# Antibody substitutions at the interface with ribosomal protein bS16

The target is small ribosomal subunit protein bS16.

Target sequence: MAVKIRLKRMGSKRKPFYRIVVADSRSPRDGRFIEAVGYYNPLTNPVDLKLNEEDILNWLQKGAQPSDTVRNLLGSKGIMQKYHEARFAKK

Starting antibody Fv, numbered sequentially along each chain: VH: QVQLQQSGPRLVRPSQTLSLTCAISGDSVSSYFITWNWIRQSPSRGLEWLGYTLYFGGWSNDYAVSVKSRITVNPDTSRNQFTLQLNSVTPEDTALYYCARMKRSLGREYWGQGTLVTVSS VL: QSALTQPASVSGSPGQSITISCTGTSSDIGSYNFVSWYQQHPDKAPKVLLYYVNKRPSGVSSRFSGSKSGNTASLTISGLQAEDQADYHCSSGENSYNLVFGGGTKLTVL

The predicted pose of the binder on its target:
Amino acid sequence: MAVKIRLKRMGSKRKPFYRIVVADSRSPRDGRFIEAVGYYNPLTNPVDLKLNEEDILNWLQKGAQPSDTVRNLLGSKGIMQKYHEARFAKK
Amino acid sequence: QVQLQQSGPRLVRPSQTLSLTCAISGDSVSSYFITWNWIRQSPSRGLEWLGYTLYFGGWSNDYAVSVKSRITVNPDTSRNQFTLQLNSVTPEDTALYYCARMKRSLGREYWGQGTLVTVSS
Amino acid sequence: QSALTQPASVSGSPGQSITISCTGTSSDIGSYNFVSWYQQHPDKAPKVLLYYVNKRPSGVSSRFSGSKSGNTASLTISGLQAEDQADYHCSSGENSYNLVFGGGTKLTVL
């Protein structure tokens, strides 16, 4: 099963915020999701970003593919580095 | 240390609404990524998940199909608790009711002590 | 959602291994790995033994292991001990949150 980690848009048209969700790659963007792993509000100052690192690392290790935006958010919190280091140790 | 303390009536008449409360200590009902669940257990049906409330950028609920038309699970952030309301009860709703805090992706679950509710005339 | 099927009872002698099955459908156990196993002693709430098919929470003995094949998940208890006598429940779901339980299995240690 192909699994993505992507943003799910919430809120109003002019004041959106996002849930970061794990979903089947075949599911519609706003359809059902498997697990919520984060919250992202880009409109606050500072940006409101909440990530469940332990869950996210588990999903990455199972082959979940983050979208470009999610990958950048994970990178900003050091999660992609932790994931890469774990993969590198498997030479 | 998370603890869940249940309260509510032990006897409810048919057609009335069953209301139970689960008070939370050691955590917040509005903690992100945590489901707050109601489960019941009876000899005839075994364990039966009823529904949850969940906070992550807003409140979300989901309910078992068998009770979906009659159930509401509500958070109460001011009292740090959550409630079960089950409308139009029948004797088939007699069971031991549990509340539970779950982070199932990590196998972390805290269950209340259980409340035996009898539905009879 | 459909109920999960478990045997009503199983028994074993101390030191033996036993396996408890949990059969669901292609829409739950067949498609997803949100399988959990619970141990329940008399007058106690269920306690998680395994989650995500085969992962053990901290403090759970390695004598408890899990697997799945097709629509059937299995709990294996090796080296049976007297304190393993309890009810065992499986659960599954279509996501990390929704739950469907099996009917439960009473384990007797002879």
């Amino acid at each position: 099963m192909a699994v993505k980690i992507r943003l799910k848009r919430m809120g109003s048209k002019r004041k959106p915020f996002y849930r970061i969700v794990v979903a089947d790659s075949r599911s519609p963007r706003d359809g059902r999701f498997i697990e919520a792993v984060g919250y992202y509000n880009p409109l606050t100052n500072p940006v409101d970003l909440k990530l469940n690192e332990e869950d996210i690392l588990n999903w990455l290790q199972k082959g979940a593919q983050p979208s470009d935006t999610v990958r950048n958010l994970l990178g900003s919190k050091g999660i992609m580095q932790k994931y890469h280091e774990a993969r590198f140790a498997k030479k | 240390q998370v603890q869940l303390q249940q309260s509510g009536p032990r006897l409810v008449r048919p057609s009335q609404t069953l209301s139970l409360t689960c008070a939370i200590s050691g955590d917040s009902v509005s903690s992100y990524f945590i489901t707050w669940n109601w489960i019941r257990q009876s000899p005839s049906r075994g364990l039966e998940w009823l529904g949850y409330t969940l906070y992550f950028g807003g409140w979300s609920n989901d309910y078992a199909v068998s009770v979906k038309s009659r159930i509401t699970v509500n958070p109460d952030t001011s009292r740090n608790q959550f409630t079960l309301q089950l409308n139009s009860v029948t004797p088939e709703d007699t069971a031991l009711y549990y509340c539970a805090r779950m982070k199932r992706s990590l196998g972390r679950e805290y269950w209340g002590q259980g409340t035996l509710v009898t539905v009879s005339s | 959602q459909s109920a999960l099927t478990q045997p009503a009872s199983v028994s074993g002698s101390p030191g033996q291994s036993i396996t408890i099955s949990c059969t669901g459908t292609s829409s739950d156990i067949g498609s997803y790995n949100f399988v959990s196993w619970y141990q329940q002693h008399p007058d106690k709430a269920p306690k998680v033994l395994l989650y995500y098919v085969n992962k053990r929470p901290s403090g759970v003995s390695s004598r408890f292991s899990g697997s799945k094949s097709g629509n059937t998940a299995s709990l294996t208890i090796s080296g049976l001990q007297a304190e393993d006598q309890a009810d065992y429940h499986c659960s599954s779901g279509e996501n990390s949150y929704n739950l469907v339980f099996g009917g439960g299995t009473k384990l007797t240690v002879l």

All structures and binding effects here are computed predictions, not measurements.

## 1. Heavy R108D

Upon heavy R108D, the complex is predicted to form less readily. Heavy R108, in CDR-H3, makes a salt bridge with target E54. The aspartate candidate cannot be placed reliably on the target, but a negative charge facing a glutamate would plausibly turn attraction into repulsion. The starting design remains the current lead.

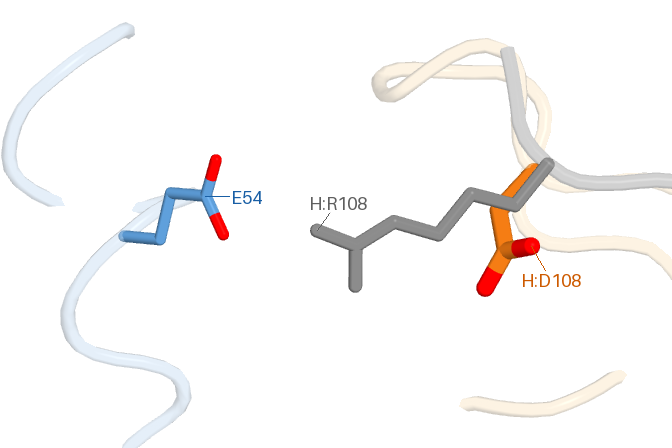
Heavy R108D beside target E54, with the old side chain gray, the new one orange and the target blue. Throughout, dashed lines are the polar contacts of just the one model drawn; the description keeps to bonds found in a majority of the models.

## 2. Light Y97K

In the light Y97K variant, predicted recognition of the target is poorer. The CDR-L3 tyrosine rests against target E35 and hydrogen-bonds to the backbone of target A36. Lysine might seem a natural partner for glutamate, yet its placement is uncertain, suggesting that the ring and hydroxyl serve better here than a positive charge. Tyrosine stays.

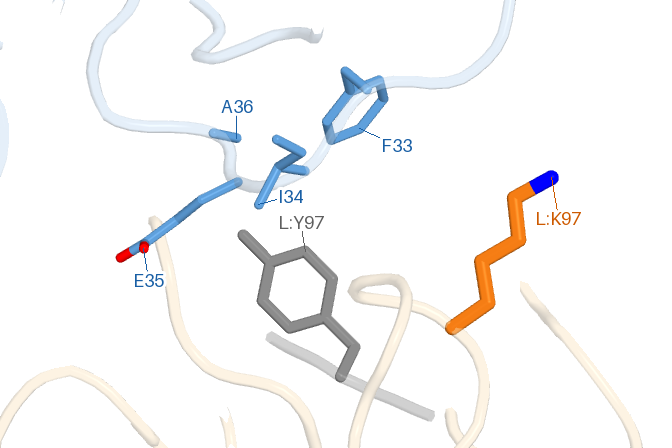
Light Y97K, overlaid on the earlier design's pose, with target F33, I34, E35 and A36.

## 3. Heavy R108K

Should heavy R108K be adopted, the target is expected to be held more weakly. Lysine preserves the charge that pairs with target E54, but the candidate has no dependable bound arrangement. Charge alone appears insufficient, and arginine is retained.

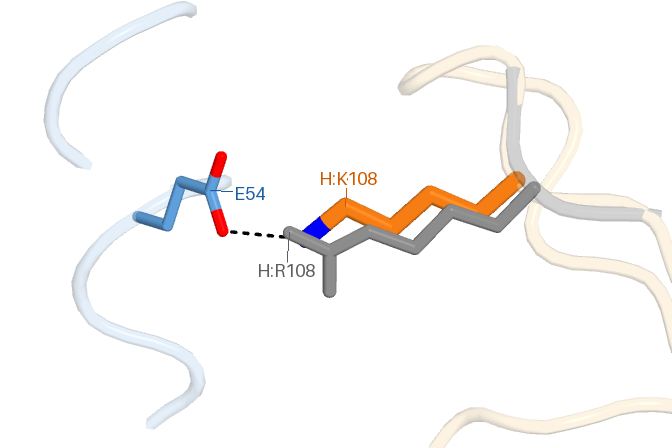
Heavy R108K beside target E54.

## 4. Heavy Y32L

According to the structural model, heavy Y32L increases binding. In CDR-H1, leucine lies against target Y39 and K50, just as tyrosine does. Elsewhere, heavy K103 gains packing with target D55 and heavy L106 with target N58, while light Y52 loses its hydrogen bond to target K62. The smaller hydrophobic side chain may let the interface settle more snugly. This candidate becomes the current lead.

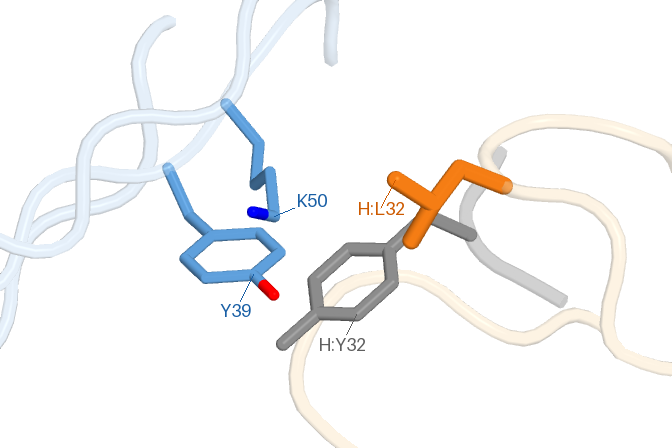
Heavy Y32L with target Y39 and K50.

## 5. Light S96A

With light S96A added, the complex is predicted to form more readily. This CDR-L3 position keeps its backbone-to-backbone hydrogen bond with target I34 and its packing against target E35, but gives up serine's hydrogen bond to that glutamate. The contacts do not explain the gain, although a hydroxyl can cost more to strip of water than its bond repays. The current lead now carries heavy Y32L and light S96A.

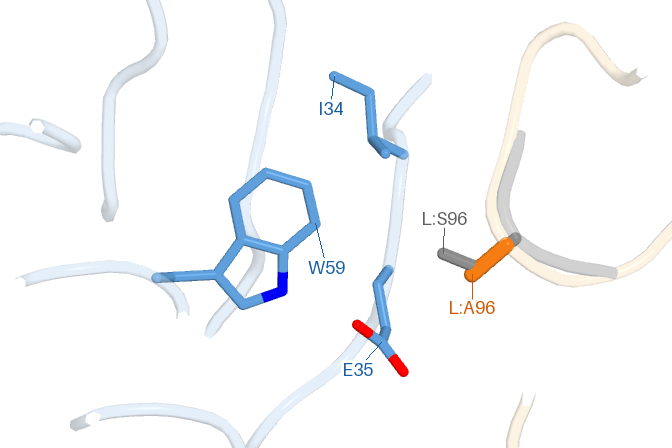
Light S96A with target I34, E35 and W59.

## 6. Heavy F56Q

In the heavy F56Q variant, predicted recognition is essentially intact. The CDR-H2 phenylalanine touches target R19 and A36, whereas glutamine keeps only the contact with the arginine. The aromatic ring therefore seems dispensable, but with no clear advantage the substitution is not carried forward.

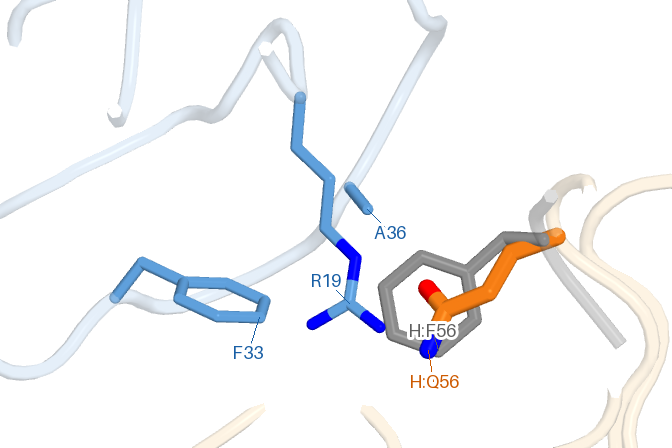
Heavy F56Q with target R19, F33 and A36.

## 7. Light Y52D

Should light Y52D be adopted, a weaker hold on the target is expected. In CDR-L2, tyrosine leans on target W59 and K62, and aspartate trades this for a salt bridge with the lysine. Heavy K103 and L106 also lose their packing against target D55 and N58, respectively, and light E94 loses a salt bridge with target R32. The new charge pair apparently cannot cover these losses, so tyrosine stays.

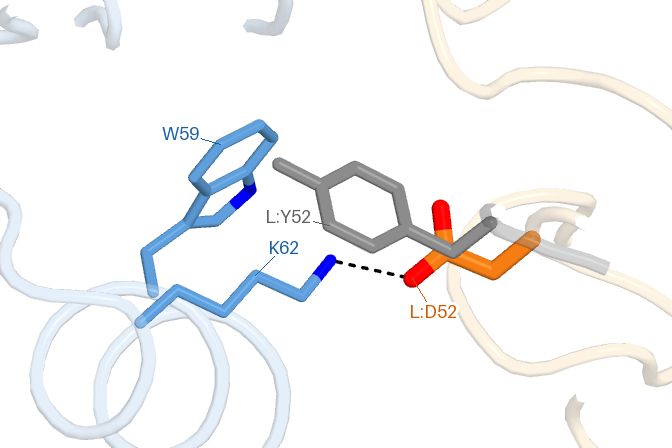
Light Y52D with target W59 and K62.

## 8. Light Y32D

The model indicates that light Y32D decreases binding. This CDR-L1 tyrosine covers target M1 and I34, while aspartate makes no lasting contact. A short, charged side chain is probably a poor match for these hydrophobic neighbors. The current lead is unchanged.

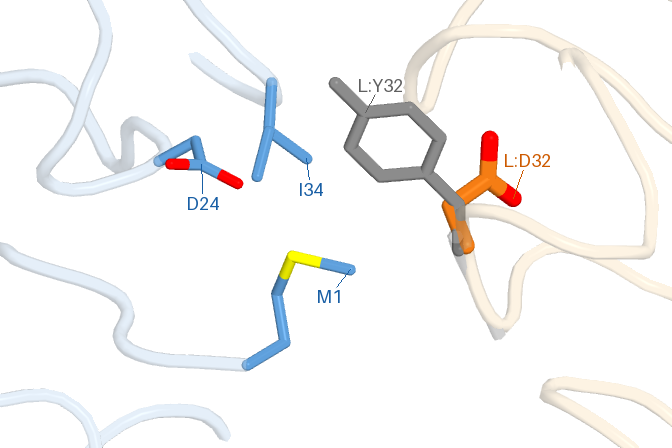
Light Y32D with target M1, D24 and I34.

## 9. Heavy R108K

Upon heavy R108K, now made alongside heavy Y32L and light S96A, the complex is again predicted to form less readily. This time lysine does keep the salt bridge with target E54, so the contacts leave the decline unexplained. Arginine's longer reach and broad guanidinium group may offer better pairing geometry. Arginine is kept.

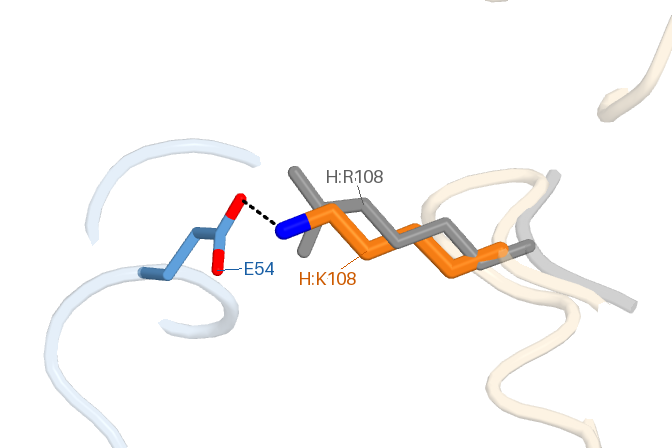
Heavy R108K shown with target E54.

## 10. Heavy G57W

In the heavy G57W variant, computed recognition is about the same. The CDR-H2 glycine only grazes target Y39, whereas tryptophan settles against target G38 and Y39. Meanwhile, heavy L32 loses its packing with target Y39, as does heavy K103 with target D55. The large ring seems to redistribute contact without a net benefit, and it is not adopted.

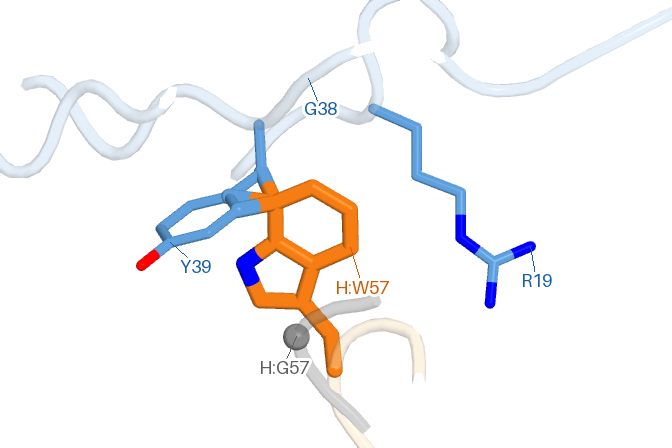
Heavy G57W with target R19, G38 and Y39.

## 11. Heavy R108N

Should heavy R108N be adopted, the target is expected to be held far more weakly. The short, neutral asparagine loses the salt bridge with target E54 and finds no stable partner, and heavy L106 comes away from target N58.

Hydrogen bonds appear elsewhere, linking the heavy F56 backbone to target R19, heavy S105 to target D55 and light Y52 to target K62, but they apparently do not compensate. Arginine stays, having fared better than aspartate, lysine and asparagine.

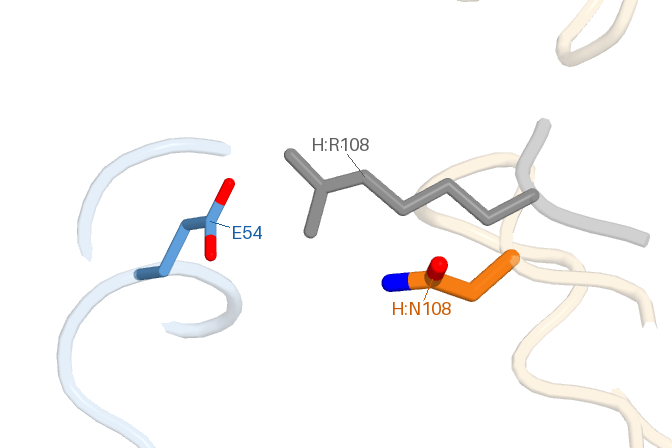
Heavy R108N beside target E54.

## 12. Light N95L

According to the model, light N95L sharply decreases binding. The CDR-L3 asparagine sits against target I34, which looks like a suitable neighbor for leucine. However, the candidate yields no trustworthy pose, leaving the cause open. Asparagine may support a loop shape that the branched leucine disturbs. The current lead stands.

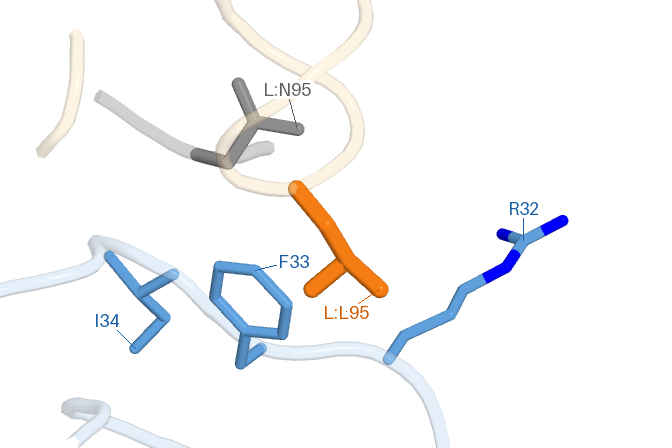
Light N95L with target R32, F33 and I34.

## 13. Light F34Y

Upon light F34Y, the complex is predicted to form far less readily. In CDR-L1, phenylalanine nestles against target I34 and W59, while the tyrosine candidate cannot be positioned with confidence. Tyrosine adds only a hydroxyl, so this hydrophobic site may lack either room or a bonding partner for it. Phenylalanine is retained.

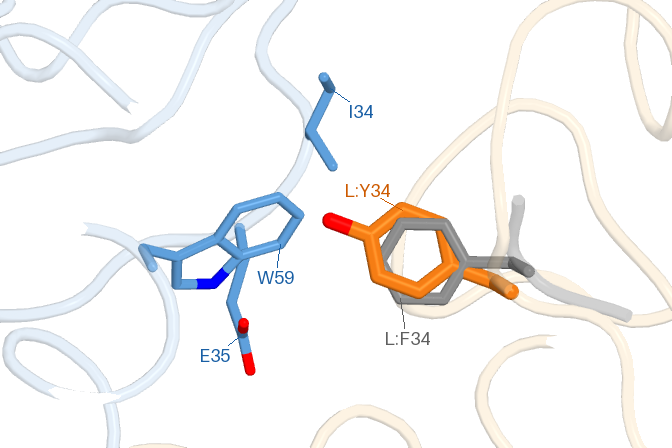
Light F34Y, overlaid on the earlier design's pose, with target I34, E35 and W59.

## 14. Heavy F33E

In the heavy F33E variant, predicted recognition is poorer. The CDR-H1 phenylalanine spans target A36, V37, G38 and N52, but glutamate reaches only the alanine. Heavy F56 exchanges target R19 for target V37 and G38, and heavy L32 parts from target Y39 and K50. The broad nonpolar ring probably both covers this strand and positions neighboring binder residues, and it stays.

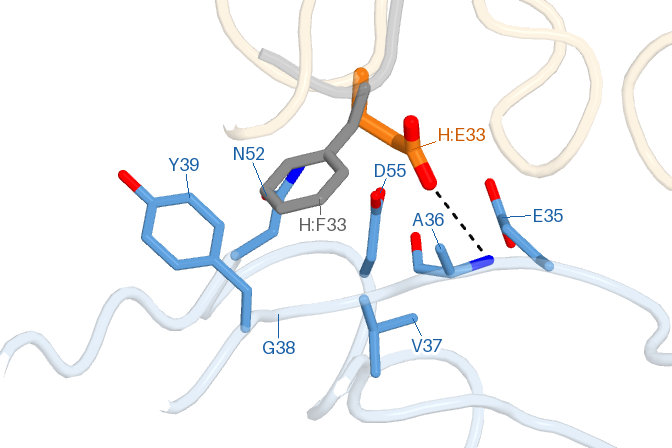
Heavy F33E with target residues including A36, V37, G38 and N52.

## 15. Light F34G

Should light F34G be adopted, a much weaker hold is expected. Glycine removes the ring that meets target I34 and W59, and no reliable bound arrangement emerges. Together with the tyrosine result, this suggests a site that needs nonpolar bulk of a particular size. The substitution is set aside.

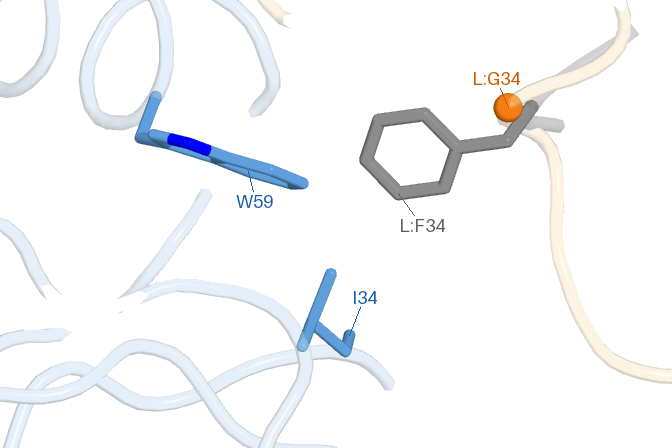
Light F34G with target I34 and W59.

## 16. Heavy F56D

In the structural model, heavy F56D increases binding. Aspartate gives up phenylalanine's contact with target A36, but still lies against target R19 and adds a salt bridge to it. Heavy S60 also gains a hydrogen bond to that arginine. Since neutral glutamine makes little difference here, the negative charge is the likely source of the gain. Heavy F56D joins the current lead.

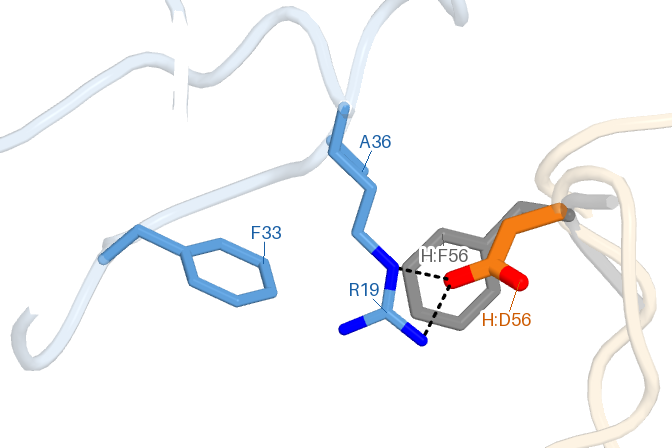
Heavy F56D with target R19, F33 and A36.

## 17. Heavy S31T

Upon heavy S31T, the complex is predicted to form about as readily. Neither serine nor threonine at this CDR-H1 position engages the target consistently, so the extra methyl group presumably has little to act on. Serine is kept.

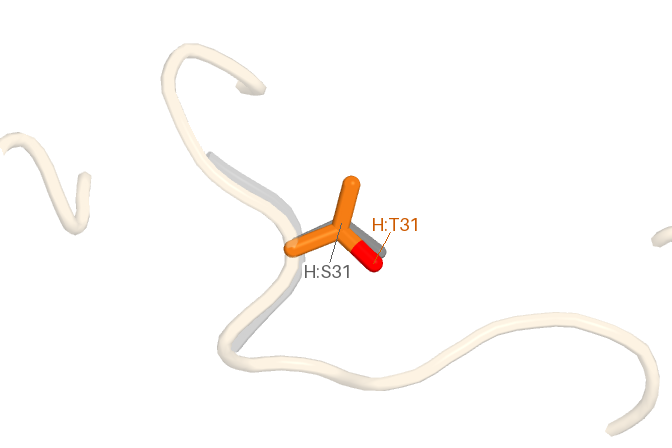
Heavy S31T, with no target residue close enough to be drawn.

## What the predictions favor

The best design in the series carries heavy Y32L/F56D and light S96A. It is predicted to bind far better than the starting design, with moderate confidence in its modelled interface.

Its sequence: VH: QVQLQQSGPRLVRPSQTLSLTCAISGDSVSSLFITWNWIRQSPSRGLEWLGYTLYDGGWSNDYAVSVKSRITVNPDTSRNQFTLQLNSVTPEDTALYYCARMKRSLGREYWGQGTLVTVSS VL: QSALTQPASVSGSPGQSITISCTGTSSDIGSYNFVSWYQQHPDKAPKVLLYYVNKRPSGVSSRFSGSKSGNTASLTISGLQAEDQADYHCSSGENAYNLVFGGGTKLTVL

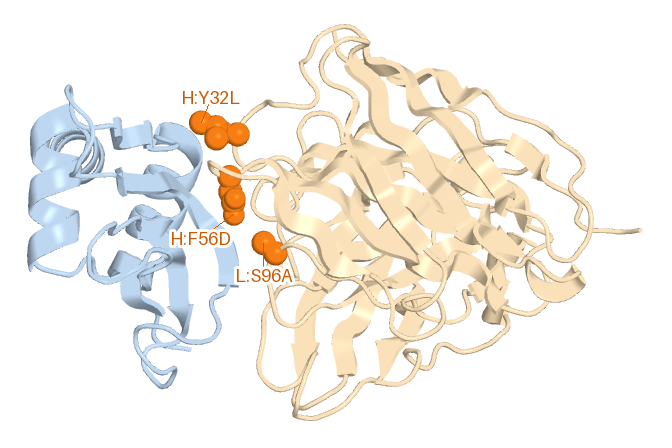
The whole final complex, with the target pale blue, the binder pale orange and the side chains that differ from the start as orange spheres.

The predictions favor a binder that covers the target strand from I34 to Y39 with closely fitting, largely nonpolar side chains. That means phenylalanine at light 34 and heavy 33, leucine over tyrosine at heavy 32, and alanine over serine at light 96, whose backbone bonds to the strand. Light N95 and Y97 are best preserved beside it, as are light Y32 near target M1 and light Y52 against target W59 and K62.

Around this packing, the predictions favor specific charge pairs: arginine at heavy 108 for target E54, and aspartate at heavy 56 for target R19. Heavy K103 also pairs with target E35 and D55, and light E94 with target R32, although no candidate tests these positions.

The changes to avoid are replacing heavy R108, even with lysine, adding a hydroxyl to light F34 or removing its ring, and putting leucine at light 95. Trading a contacting aromatic ring for a charge also usually lowers predicted binding, even near an opposite charge. The exception is heavy 56, where the ring appears dispensable and a target arginine is within reach.